# Changing a nanobody's interface with a RimI-like enzyme

The target was the ribosomal protein S18 acetylase RimI-like enzyme from Alphaproteobacteria.

Target sequence: MLRRAIIADIPRLKIIRSSVVENVLGDASRVLDAHYEWFVVNPGIFLWKEQSEIVAFSAADPRDGSIWALFVLPEFESRGIGSALLEASCNVLKAAGLSRAWLTTDPGTRAERFYRNAGWEVVGTKNDELLLERIF

Starting nanobody, numbered sequentially along the chain: QVQLQESGGGLVQAGGSLRLSCAASAATFDDLIVGWYRQAPGKERAAAAAAAPGGLTFAADSVKGRFTISRDNAKNTVYLQMNSLKPEDTAVYYCAAVDLDNNGNLYWGQGTQVTVSS

Here is the predicted structure of the unmutated complex.
């Protein structure tokens, strides 16, 4: 079940991020407490609950058109959760007036295959990661 | 469900101004990103401007500096102030919203016509 995160959810979101073997959306080491607090309000973080437990989240950055975060706990992958979160975050970028979204991910990973299957195209590299784009 | 009602469209001469309103019929306006789109004759619908609940605003390059979006949470309303209007701004203007707390669904209003005469 998709819902908006609140400040009280941030500790759980950090646990989810640190539990993911690979950083799906780039340099997670640069994610600070202030980043979470900002995104909860600007414009919001989507979270997914299964059986009353938060198992995934995503957020978009409408300032630059990026998907700032998309993390799903490994045991909940392949259930359509990532696709639903990605579409919700893309809707935020659409509503903000952007005609495209971008993100980075490590090459040769499950995340790369996920994005390619979701219609994202590789358009280059950034900091040794693939740069992917989706045109709306 | 979110219902959006646009108003304020009409006919205006080039160089003039209009203010559009988008009133939201939603349980929690504070969870909505609300934006404006426009569709000119023979063209695809394109984004114009948006306002997030936290106060962050956005505008497309084609209207930057001329259109200003603002948000009145007490009235559940988002406004689009359109200044220095050009004939190219002639379009149906649609309000759109994303409900951040409920599935991230995108909702559309019915549209309001803006016509800018030369």

All structures and binding effects described here were predicted by computation, and none should be taken as an experimental result.

## The CDR loops around target R4, P43 and A95

In round 1, the model suggested that changing D to L at position 31 and G to N at position 35 loosened binding relative to the starting design, the first baseline. In CDR1, binder D31 had formed a salt bridge with target R4, and binder G35 had grazed target A95. Leucine cannot pair with arginine's charge, and asparagine may have crowded the target, but the variant could not be placed reliably and neither change was tested alone. Both were dropped.

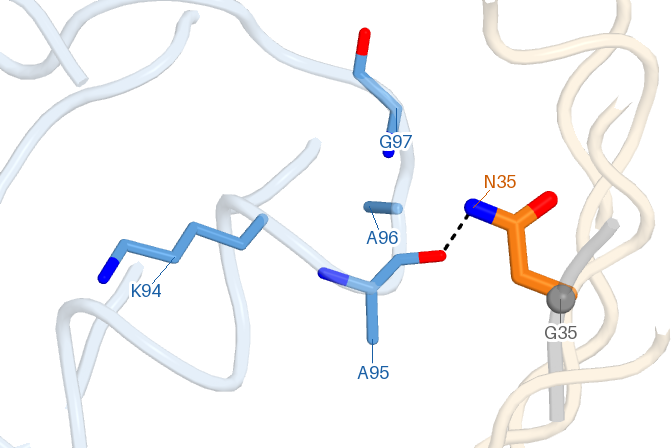
G to N at position 35 near target K94, A95, A96 and G97, with the old residue gray, the new one orange and the target blue. These views use one predicted model apiece and draw its polar contacts as dashes; the text goes by what most predictions agree on, which may be fewer bonds.

In round 2, A to F at position 52 with L to G at position 56 likely made the nanobody a tighter binder than the baseline. In CDR2, A52 had only brushed target P43, whereas F52 lay against target P43, P62 and A96. Aromatic rings sit well on prolines, which may explain the gain, although the two changes were not separated. Binder G56 gave up the leucine's contact with target W38, and binder I33 lost target A95. Both changes entered the baseline.

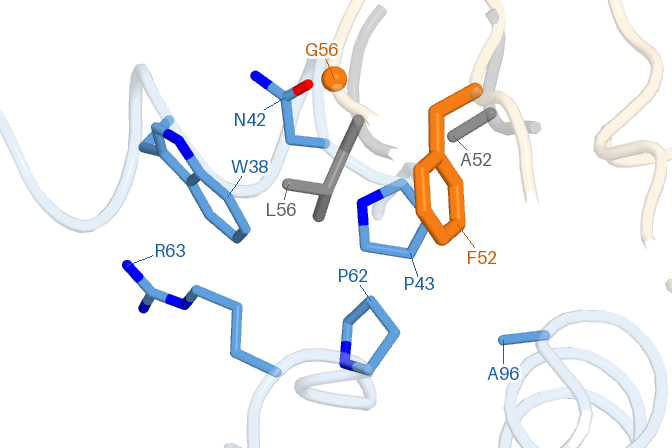
A to F at position 52 and L to G at position 56, with target W38, N42, P43, P62, R63 and A96.

For round 3, D to S at position 31 with L to G at position 106, the predicted effect on binding was strongly unfavorable. No dependable complex emerged. Serine removed the charge facing target R4, while glycine removed the CDR3 side chain that had rested on target N91 and K94. Either loss could have mattered, and the baseline stood.

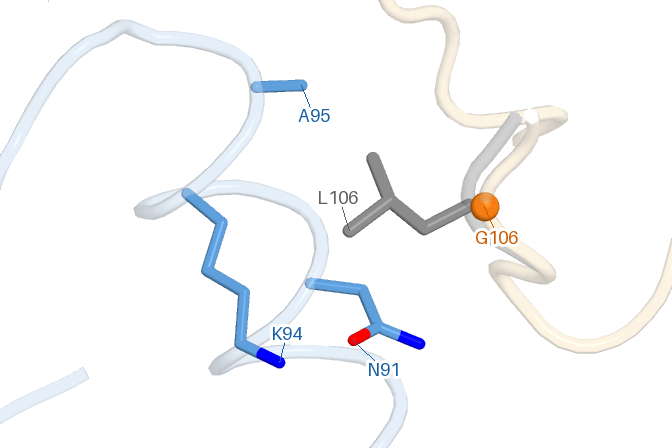
L to G at position 106, with target N91, K94 and A95.

The modeled complex in round 4 suggested that F to L at position 58 left binding about the same. In this baseline, binder F58 only skimmed target R63. The leucine settled against target P62, and binder F52 picked up target N42. A smaller hydrophobic side chain seemed adequate here but offered no clear advantage, so F58 stayed.

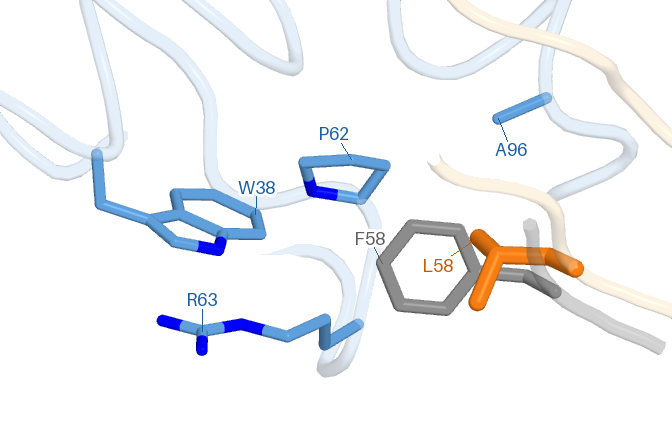
F to L at position 58, with target W38, P62, R63 and A96.

In round 5, I to V at position 33 likely made the nanobody a much tighter binder. The isoleucine had pressed on target P43 and V92, while valine, one carbon smaller, scarcely reached P43. Elsewhere, binder F52 gained target N42, binder P53 gained target R4, and the binder's own A96 met target A95. Binder Y37 lost its packing and hydrogen bond with target K94, and binder V98 lost target A95. Trimming the side chain may have let the surrounding loops seat better. V33 joined the baseline.

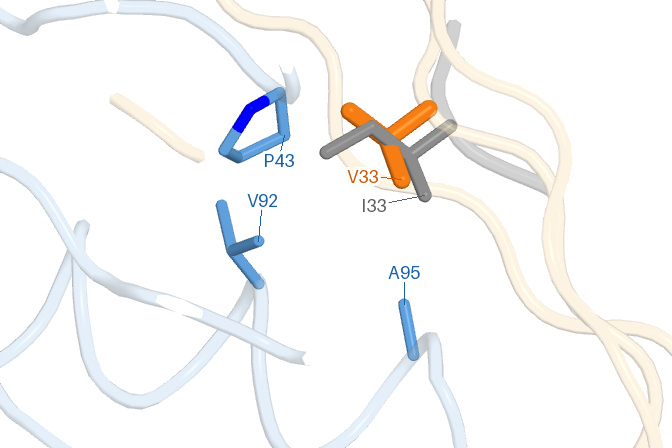
I to V at position 33, with target P43, V92 and A95.

Round 6 paired V to S at position 33 with G to A at position 35, and the computed effect on binding was very unfavorable. Binder V33 and G35 had made only glancing contact with target P43 and A95, respectively, and the variant's placement was uncertain. Serine may have been too polar beside the proline, or alanine's methyl group may have lacked room. Neither was kept.

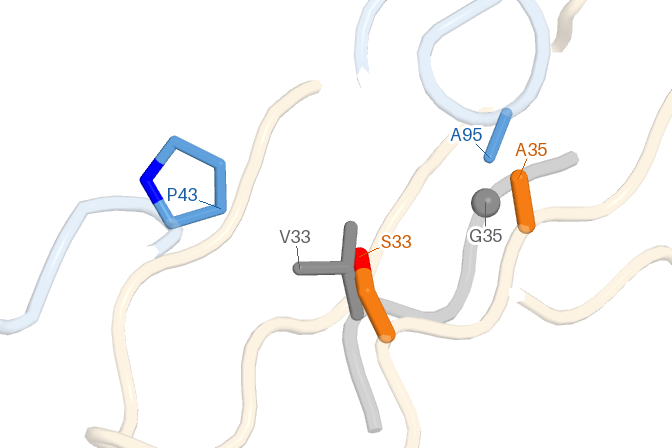
V to S at position 33 and G to A at position 35, with target P43 and A95.

## CDR3 near target N91 and CDR2 near the target prolines

In round 7, the model suggested that G to L at position 104 greatly loosened binding. The backbone of binder G104 had hydrogen-bonded to target N91, and the variant had no trustworthy bound structure. Glycine fits tight spaces and allows backbone shapes that other residues resist, so leucine may have crowded the site or distorted the loop. G104 was retained.

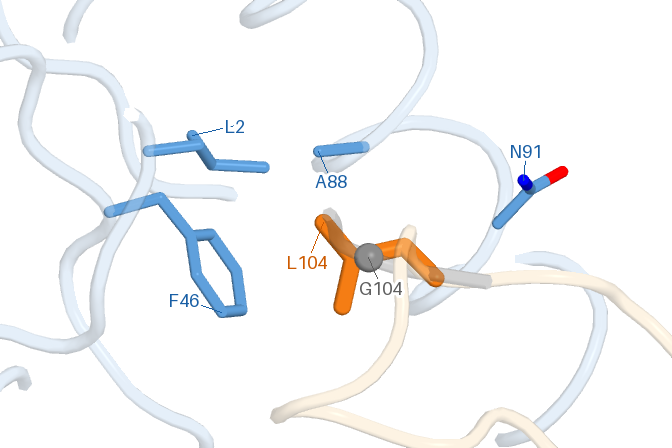
G to L at position 104, with target L2, F46, A88 and N91.

In round 8, F to A at position 52 with G to L at position 56 likely produced a much looser binder. Binder F52 had covered target N42, P43 and P62, of which alanine kept only P43. Binder L56 regained target W38, but in place of the hydrogen bond that the G56 backbone made to target N42 in this baseline. Binder P53 also lost target R4. This reversal of round 2 was discarded, and it implied that the CDR2 pair still mattered with V33 present.

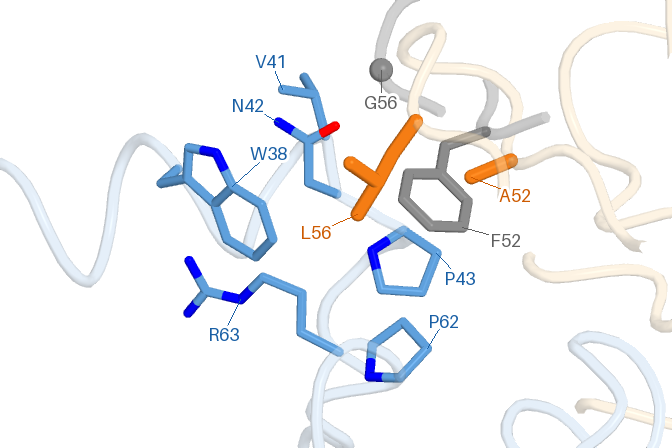
F to A at position 52 and G to L at position 56, with target W38, N42, P43 and P62.

For round 9, F to I at position 52 with A to L at position 97, the expected effect on binding was sharply unfavorable. The model could not settle on a complex. Isoleucine lacked the flat ring that had spanned target N42, P43 and P62, and leucine added bulk where binder A97 had just reached target A95. Either could have spoiled the fit, and both were set aside.

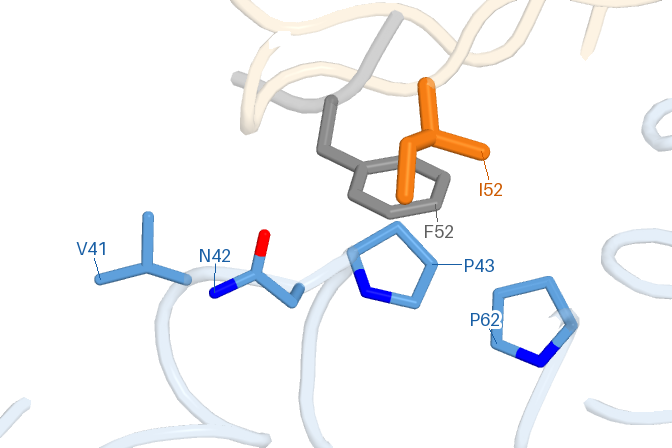
F to I at position 52, with target V41, N42, P43 and P62.

Modeling in round 10 suggested that N to I at position 103 weakened binding greatly. Binder N103 had only light contact with target L2 and A88, and the variant could not be positioned with confidence, so the contacts did not explain the result. A branched residue beside binder G104 may have disturbed the loop's shape. N103 stayed.

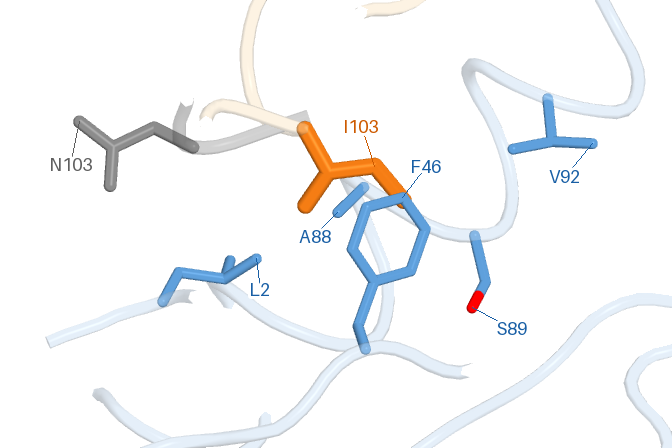
N to I at position 103, overlaid on the baseline complex, with target L2, F46, A88, S89 and V92.

In round 11, F to R at position 52 likely made the nanobody a far looser binder. Arginine traded the ring's packing for hydrogen bonds to the backbone of target P62, R63 and A96, and the nanobody shifted. Binder G35 and Y37 gained hydrogen bonds to target A95 and K94, respectively, while binder D30 and G56 lost theirs to target R4 and N42. The new polar contacts apparently could not replace the ring's fit, and F52 remained.

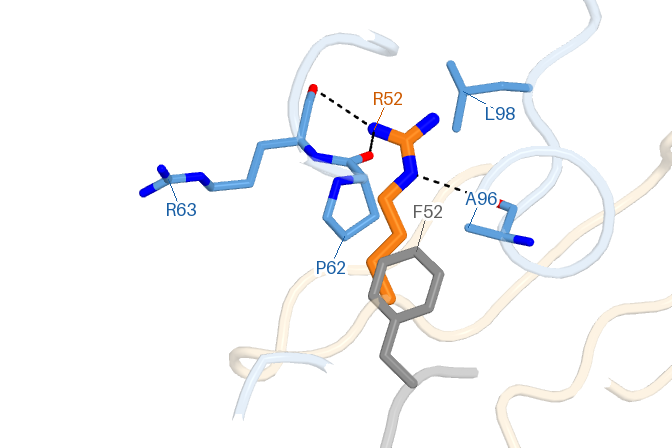
F to R at position 52, with the earlier binder overlaid on the new complex, near target P62, R63, A96 and L98.

## Packing along the target helix and neighboring surface

Round 12 combined F to Y at position 58 with V to L at position 98, and the predicted effect on binding was highly unfavorable. In this baseline, binder F58 rested on target P62, R63 and A96, and binder V98 on target N91 and V92. The variant gave no reliable structure, but the added hydroxyl or the longer leucine may have been hard to accommodate. The baseline was unchanged.

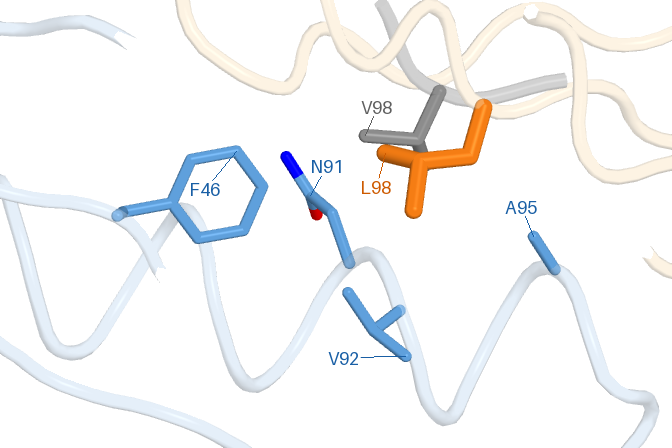
V to L at position 98, with target F46, N91, V92 and A95.

In round 13, the model suggested that D to Q at position 30 with V to L at position 98 loosened binding severely. The bound arrangement was again uncertain. Binder D30 had hydrogen-bonded to target R4 through its backbone, which glutamine could in principle also do. Suspicion therefore fell on the recurring leucine against the target helix, though it was never tested alone. Neither change was carried forward.

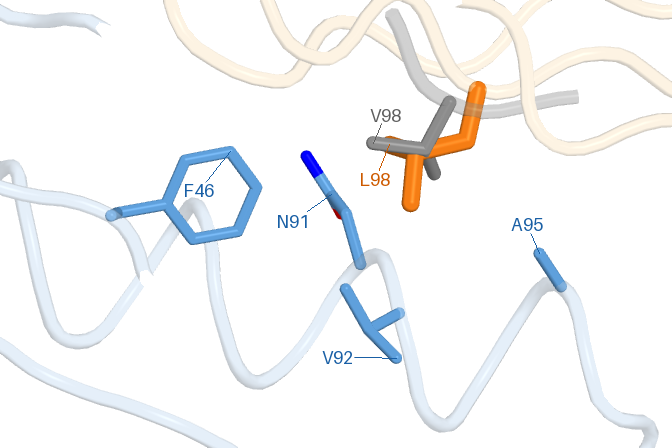
V to L at position 98, beside target N91, V92, A95 and F46.

In round 14, F to T at position 58 with L to F at position 106 likely gave a much looser binder. Binder T58 exchanged the ring's broad packing for a hydrogen bond to the backbone of target A96, and binder F52 and G56 both lost target N42. Binder F106 met target N91, K94 and A95, as leucine had, while binder Y37 gained hydrogen bonds to the helix backbone. Poorer CDR2 seating was a plausible cause, but the larger F106 could have contributed. Both changes were dropped.

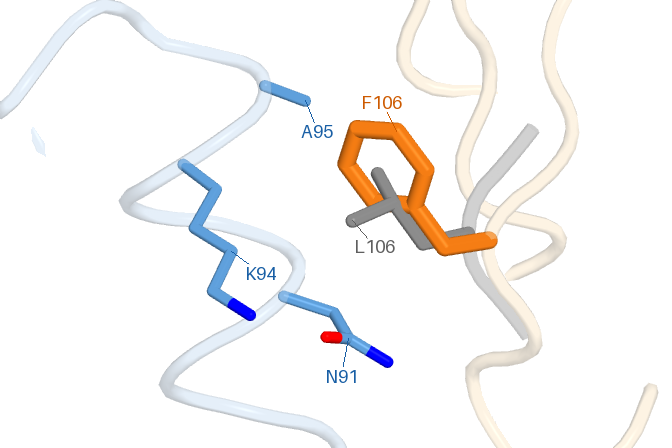
L to F at position 106, with target N91, K94 and A95.

For round 15, F to Y at position 58 with G to A at position 104, the computed effect on binding was strongly unfavorable. No convincing complex was found. Even a methyl group may have upset the binder's backbone hydrogen bond to target N91, in keeping with round 7. Yet tyrosine near target P62 and R63 had also featured in round 12, so the cause stayed ambiguous. The baseline held.

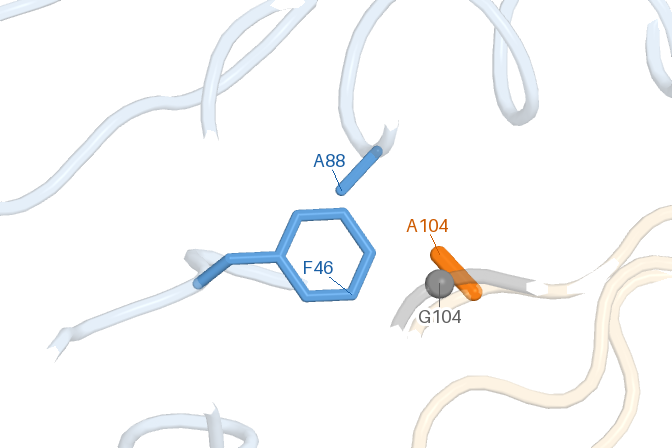
G to A at position 104, with target F46 and A88.

In round 16, modeling suggested that F to V at position 52 with L to D at position 100 greatly loosened binding. Binder L100 had lain against target R4 and F46. Aspartate might have paired with that arginine, but no reliable complex supported this. A charge beside target F46 and a smaller side chain over the target prolines could both have been costly, and neither change was kept.

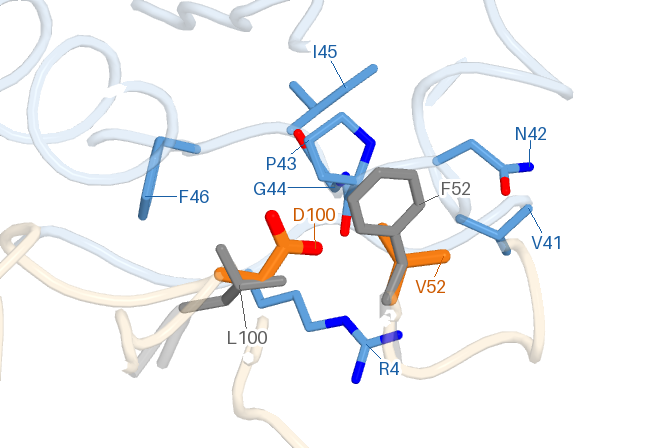
F to V at position 52 and L to D at position 100, overlaid on the baseline complex, with target R4, N42, P43 and F46.

## The whole interface

The best design was the baseline set in round 5, which was predicted to bind much more tightly than the start and had a confidently modeled interface. It carried I to V at position 33, A to F at position 52 and L to G at position 56.

Final sequence: QVQLQESGGGLVQAGGSLRLSCAASAATFDDLVVGWYRQAPGKERAAAAAAFPGGGTFAADSVKGRFTISRDNAKNTVYLQMNSLKPEDTAVYYCAAVDLDNNGNLYWGQGTQVTVSS

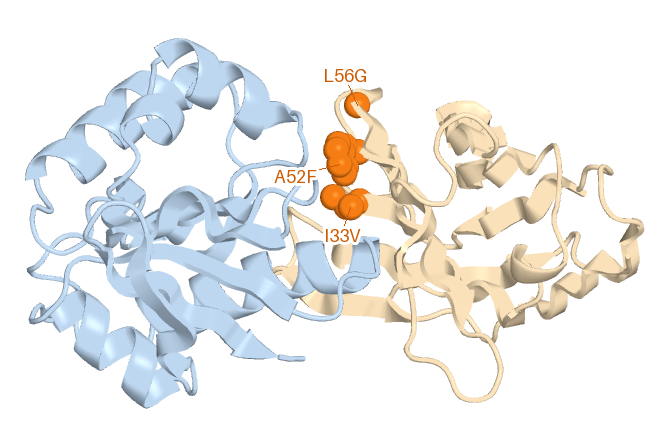
The final complex, with the target pale blue, the binder pale orange and the side chains that differ from the start as orange spheres.

In CDR2, the predictions favored an aromatic F52 over target N42, P43 and P62, together with G56, whose backbone bonded to target N42. Binder position 58 suited a hydrophobic residue, with leucine about equal to phenylalanine in the one baseline where they were compared. In CDR1, they favored the compact V33, and the best design kept the acidic D31 and the D30 backbone against target R4.

In CDR3, the favored design placed aliphatic V98 and L106 on the target helix around N91, and L100 on target R4 and F46, with binder D101 also holding target R4. Binder N103 and G104 were best left alone.

The predictions argued against arginine at binder position 52 and bulky hydrophobic residues at 103 or 104. Less directly, since these changes came in pairs, they discouraged enlarging positions 35, 97 and 98, removing the charge at 31, or stripping hydrophobic side chains from 58, 100 and 106. Overall, they favored a snug nonpolar fit over new hydrogen bonds gained at its expense.